# Mutating a nanobody against a hemerythrin domain-containing protein

The target is a hemerythrin domain-containing protein from Gammaproteobacteria. Its binding site combines helical surfaces with loops near both ends of the chain.

Target sequence: MTMPPDALFPTPAPGFDDPLGLLRACHTKMLQHAALLQRLVGLDPNGRDFATLRERACRYFDHSAPLHHEDEERDLFPALLRRNASLATTVRRLQAQHPELERRWQAIRAALHALPPPQDLSARIEAFVRLLRDHLALEETDLLAPAETLLDAGDLERLGRAMAARRGVD

Starting nanobody (VHH, 113 residues): DVQLQASGGGSVQAGGSLRLSCVASQNIDEFPALGWYRQVPGSQRERVALIFKFGTKYAGSVEGRFTISRDNAKNSIYLQMNNLKPEDSAVYYCRAALFGDYWGQGTQVTVSS

Predicted starting complex, target first:
């Protein structure tokens, strides 16, 4: 088994008392798993390495990524809009991208389990990774950065509690 | 991928002690929440103890008797269980959460009267 070349150094995770830091860490993990998808293209679909990376990617995008989108849609975005209604256009754009990312993921997931994988697997993965990178960059620059000053301590406490409850660790 | 291996279960008389261990295949400080859960057949898993970067939480039924701890150098978390009661009998599972949701395979604890 080969470690991905883009794996990050081990870094202590933020606690739930730092929910914006947790959301940024989620973005880092999403990009790491997107890089795993890109590496699958070069592997033998019948090989052990392919199966291992497929399992890691599916586990993450099937289960963890949707929880991250819920953190944003159910808690972060409403909190930001209560503080600055002028963010509404950006929030709507990002919200619309979540179902598109899910649709593209489902098409990739299906392709990863086909024997042989379809000829357009690489194209599906590249289109997904491009949208994901652009999506996360917009969230980082236009929502998370302003959130550092817009959200007060109560907003942050509620967000962190919601994130913890959503995962059963409250 | 993160693999968790739980161990340390066994049989003990009421009032006794056991220490559970859970070894992770990678650095546990990458997870905002780690913990122990338990399950009696026919019931849902219940939270027993959680450990965060800055704190712990316990189920009311075990507070004062159980202690969760971590050793980042060994990629391990532990559950020290003192003054065990028959109602503590269960399969105990360790969990690493956020950025994935990973569970160990469980270790049986049986407390006899």

Numbering runs sequentially along each chain and follows no antibody scheme. All structures and effects come from comparing computed predictions, and none is measured.

In the starting design, the binder's CDR1 lies along the target's P10–F16 loop, while CDR3 meets the helices. CDR2 and nearby framework residues hold the target's tail, G168–D170.

## Trial 1: P32->F and F99->Y

Introducing P32->F and F99->Y gives a large decline in predicted binding. Beforehand, P32 in CDR1 rests against target A13, F16 and L22, and F99 in CDR3 against target A25, C26 and K29. The variant cannot be placed reliably. Either larger side chain might crowd its site, but their effects cannot be separated here.

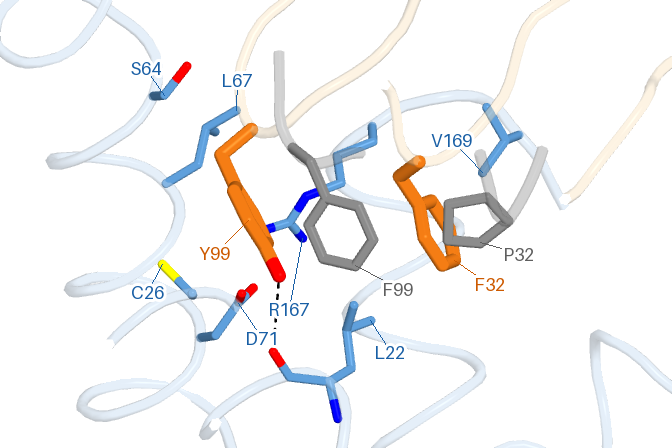
P32->F and F99->Y near target L22, C26, D71 and R167, with old side chains gray, new ones orange and target residues blue. The close-ups each come from a single predicted structure, whose polar contacts are dashed; only those that persist from model to model count as bonds in the text.

## Trial 2: F31->T and F99->Y

With F31->T and F99->Y, the binder is predicted to grip the target less well. F31 in CDR1 originally only grazes target A13. The variant's position is uncertain, so the contacts cannot show whether removing this ring or adding a hydroxyl to binder F99 is responsible.

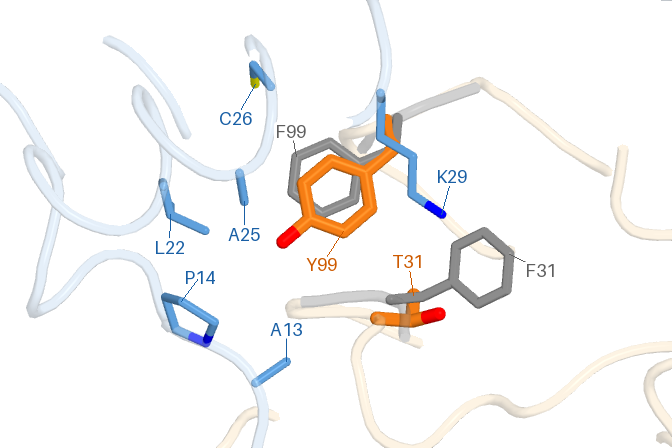
F31->T and F99->Y near target A13, P14, A25 and C26.

## Trial 3: A33->T

The computed consequence of A33->T is a loss in binding. A33 in CDR1 sits against target V169, and no dependable arrangement emerges with threonine. Its branched, polar side chain may fit poorly where a methyl group meets the valine.

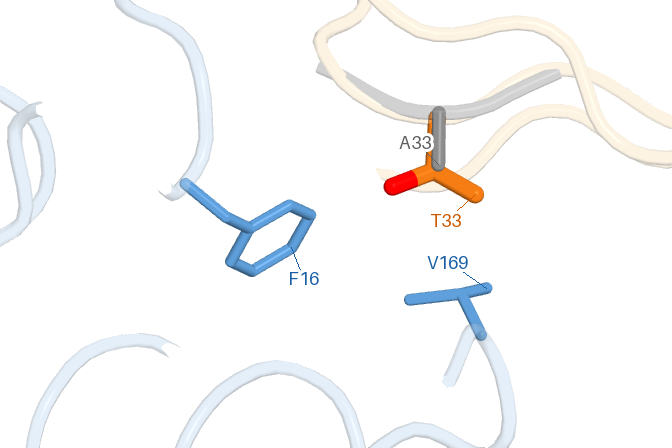
A33->T laid onto the earlier design's pose, beside target F16 and V169.

## Trial 4: F99->Y and G100->D

The binder is altered by F99->Y and G100->D, and its modelled grip stays about the same. Within CDR3, Y99 keeps the phenylalanine's contacts, adds target L22 and takes over the backbone hydrogen bond to target S64 from G100. D100 only brushes target K29, H33, Y60 and S64. The mutations may be neutral or may offset each other. The starting design is retained.

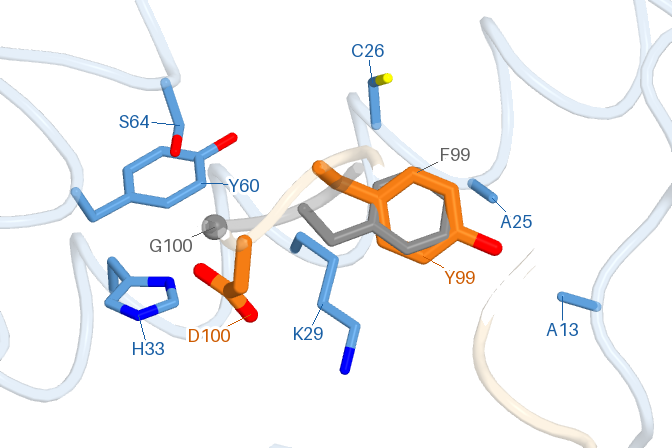
F99->Y and G100->D near target C26, K29, H33, Y60 and S64.

## Trial 5: E30->S and G100->D

Together, E30->S and G100->D are strongly favorable for predicted binding. In CDR1, E30 lies against target P10 and forms a salt bridge with K29, whereas S30 merely skims P10, T11 and A13. In CDR3, D100 hydrogen-bonds to target H33 and leans on Y60, while the backbone bond to S64 passes to binder F99.

The carboxylate plausibly suits this polar patch, and serine may ease the fit of CDR1, but neither mutation is tested alone. Both are carried forward.

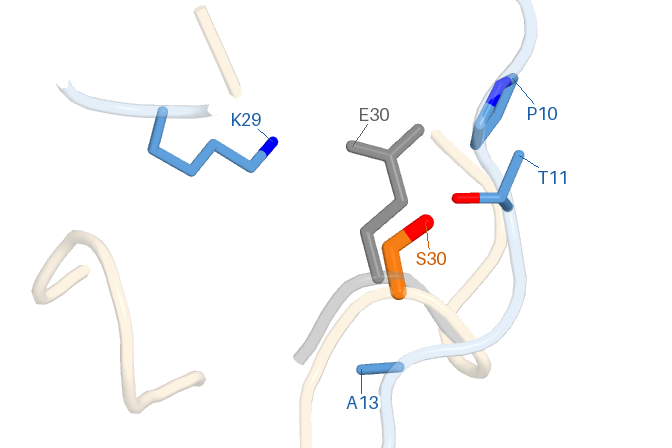
E30->S near target P10, T11, A13 and K29.

## Trial 6: F99->Y

The F99->Y variant is predicted to bind worse than the best design so far. Tyrosine preserves the contacts with target A25, C26, K29 and S64 but loses A13 and L22. This suggests that the hydroxyl shifts the ring away from a nonpolar surface.

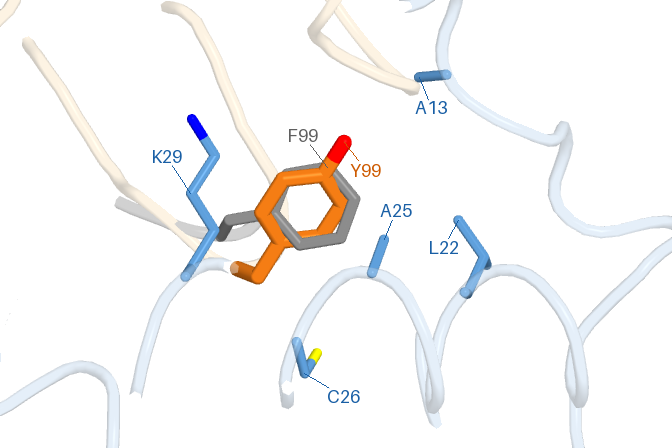
F99->Y near target A13, L22, A25, C26 and K29.

## Trial 7: L98->G

Introducing L98->G brings a steep fall in computed binding. L98 in CDR3 nestles against target F16 and R167, while glycine offers only a backbone hydrogen bond to R167. CDR1 also loses contacts with target P12 and A13, and new contacts elsewhere do not compensate. Hydrophobic bulk here appears to anchor the wider interface.

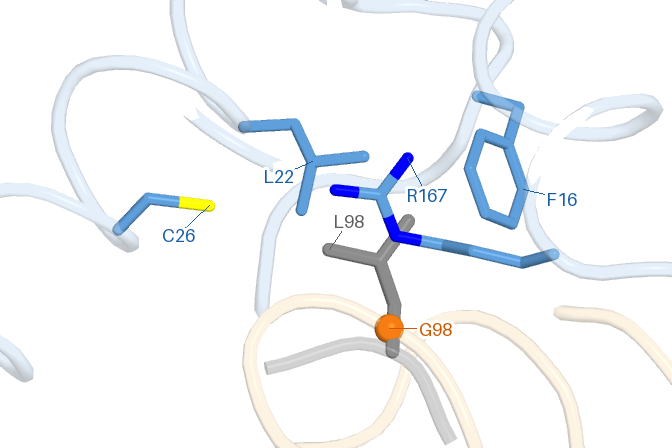
L98->G near target F16, L22, C26 and R167.

## Trial 8: D101->E

With D101->E, the binder is expected to hold the target more weakly. This CDR3 residue has only glancing contact, with target S64 before and with R59 and S64 afterward. The charge is unchanged, and the contacts do not explain the decline.

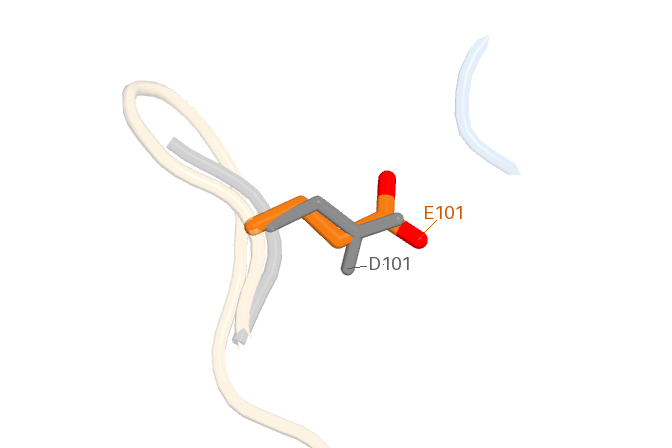
D101->E, with no target residue close enough to draw.

## Trial 9: F54->R

The predicted result of F54->R is a gain in binding. F54 in CDR2 has no stable partner on the target, whereas the long, positively charged arginine forms a salt bridge with target D17. Neighboring binder K53 also gains a hydrogen bond to the backbone of target A13. These polar links probably help secure CDR2 to the target loop, and the mutation is kept.

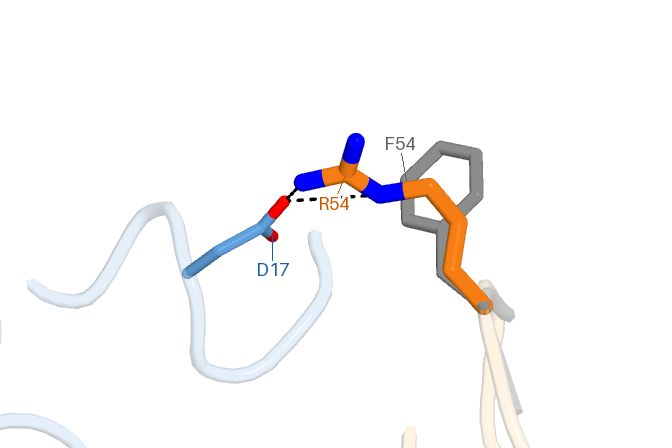
F54->R beside target D17.

## Trial 10: G55->F

Altering the binder by G55->F greatly loosens its modelled grip. G55 in CDR2 makes no lasting target contact, and the variant has no reliable binding position. The loop may need glycine's backbone flexibility or lack room for a ring.

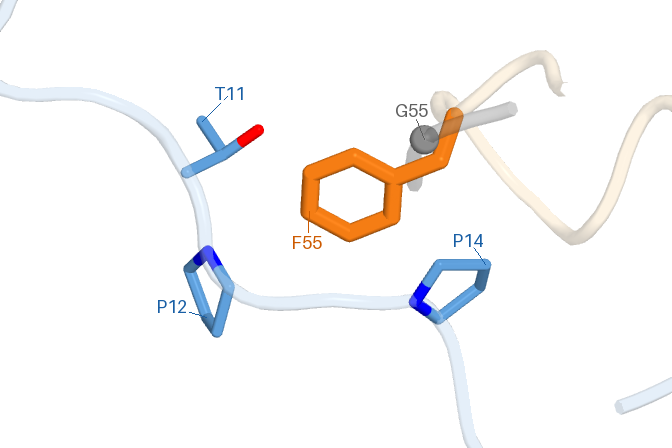
G55->F near target T11, P12 and P14.

## Trial 11: F31->A

F31->A is strongly unfavorable for predicted binding. F31 scarcely reaches target A13, and alanine makes no persistent contact. However, binder D29, P32 and F99 all lose their hold on A13, including D29's backbone hydrogen bond. The ring therefore seems to support the shape of CDR1 and position its neighbors.

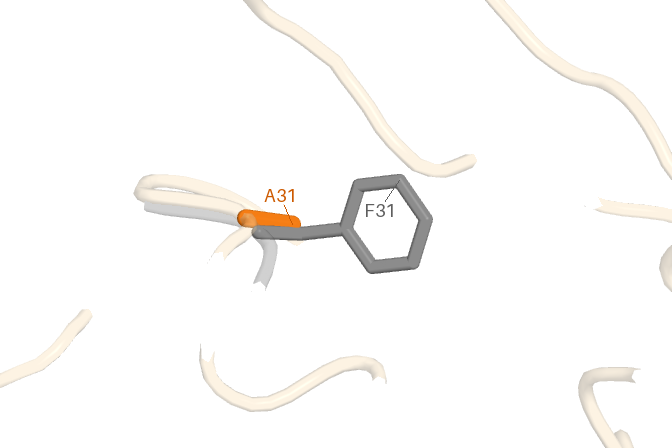
F31->A, with no target residue near enough to show.

## Trial 12: L98->F

The L98->F variant is predicted to bind better than the best design so far. Phenylalanine retains target F16 and R167, extends to L22, C26 and M163, and adds a backbone hydrogen bond to R167. Elsewhere, binder K53 gains contact with target G15, while binder K57 loses its bond to the target D170 backbone. The ring appears to fill a hydrophobic pocket that leucine partly occupies and glycine leaves empty. The mutation is carried forward.

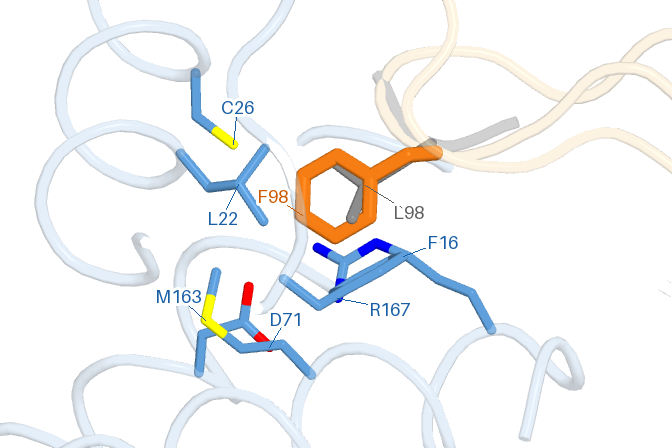
L98->F among target F16, L22, C26, M163 and R167.

## Trial 13: F98->Y

Introducing F98->Y lowers predicted binding. Tyrosine touches the same pocket residues and hydrogen-bonds to target D71 and R167. Those bonds may not repay the cost of burying a hydroxyl in largely nonpolar surroundings, and F98 stays.

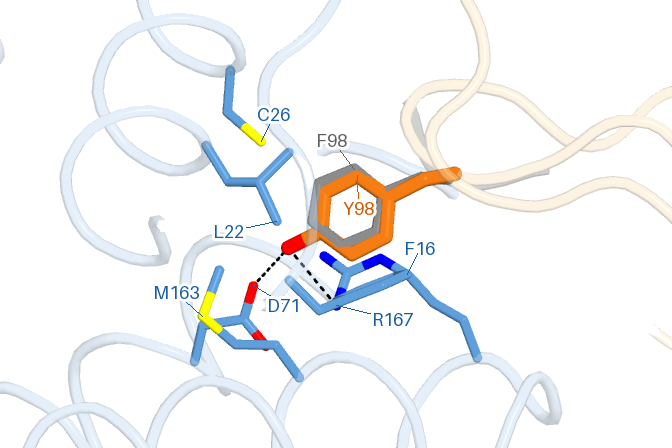
F98->Y among target F16, L22, D71, M163 and R167.

## Trial 14: A97->Y

With A97->Y, the computed grip is far weaker. A97 in CDR3 lightly touches target V169, while tyrosine presses against F16 and R167 and hydrogen-bonds to the latter. Despite further new contacts elsewhere, binder D29 loses its backbone bond to target A13, and binder P32 leaves A13 and L22. The added bulk probably displaces CDR1.

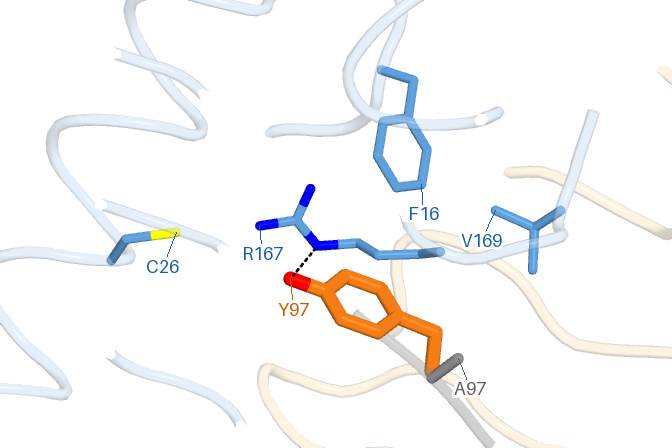
A97->Y near target F16, C26, R167 and V169.

## Trial 15: P32->F and G55->F

The modelled consequence of P32->F with G55->F is a large loss in binding. Beforehand, P32 contacts target A13, F16 and L22, and G55 has no consistent partner. The variant cannot be positioned with confidence. Because G55->F is already very damaging alone, the contribution of P32->F remains unknown.

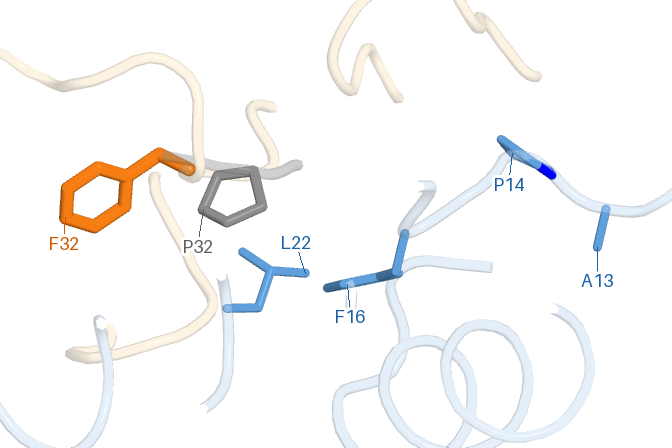
P32->F near target A13, P14, F16 and L22.

## Trial 16: F99->Y

Altering the binder by F99->Y, now alongside R54 and F98, loosens its predicted grip. The ring keeps target A25, C26 and K29 but again loses A13, and binder K53 loses its hydrogen bond to that residue's backbone. As in trial 6, the hydroxyl seems to disturb the fit near A13.

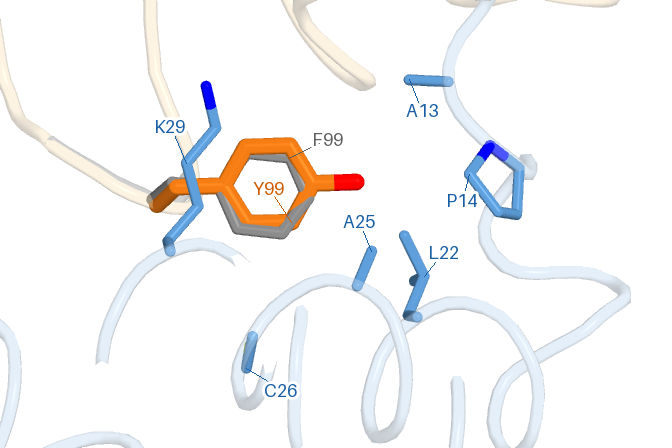
F99->Y near target A13, A25, C26 and K29.

## Final design

The best design overall carries E30->S, F54->R, L98->F and G100->D. It is predicted to bind far better than the starting design, with a confidently modelled interface.

Final sequence: DVQLQASGGGSVQAGGSLRLSCVASQNIDSFPALGWYRQVPGSQRERVALIFKRGTKYAGSVEGRFTISRDNAKNSIYLQMNNLKPEDSAVYYCRAAFFDDYWGQGTQVTVSS

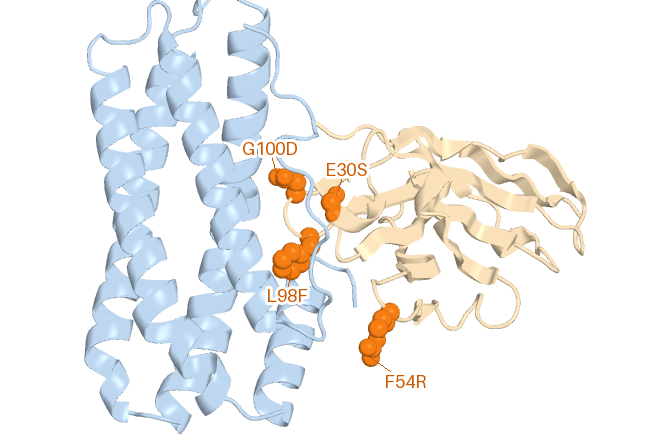
The final complex, with the target pale blue, the binder pale orange and side chains that differ from the start as orange spheres.

## What this target wants from a binder

The predictions favor a hydrophobic CDR3 core, with binder F98 in the pocket of target F16, L22, C26, M163 and R167, and binder F99 against target A13, A25, C26 and K29. Phenylalanine outperforms tyrosine at both positions.

Around this core, binder D29, P32 and K53 hold the target loop at A13, where lost contacts repeatedly accompany weaker predicted binding. Binder Y37, R47 and R95 make polar bonds to the target's R167–D170 stretch, while binder A33, L50 and F52 cover target V169.

At the binder's rim, the predictions favor arginine at 54 and the pairing of serine at 30 with aspartate at 100. Their partners are less certain: in the final model, D100 bonds to target S64, and the salt bridge from R54 to target D17 is not evident.

The predictions argue against removing bulk at binder positions 31 and 98, or adding it at 33, 55, 97 and 101, at least with the substitutions tried. Several of these residues hardly touch the target, so sparse contact does not make a position safe to mutate.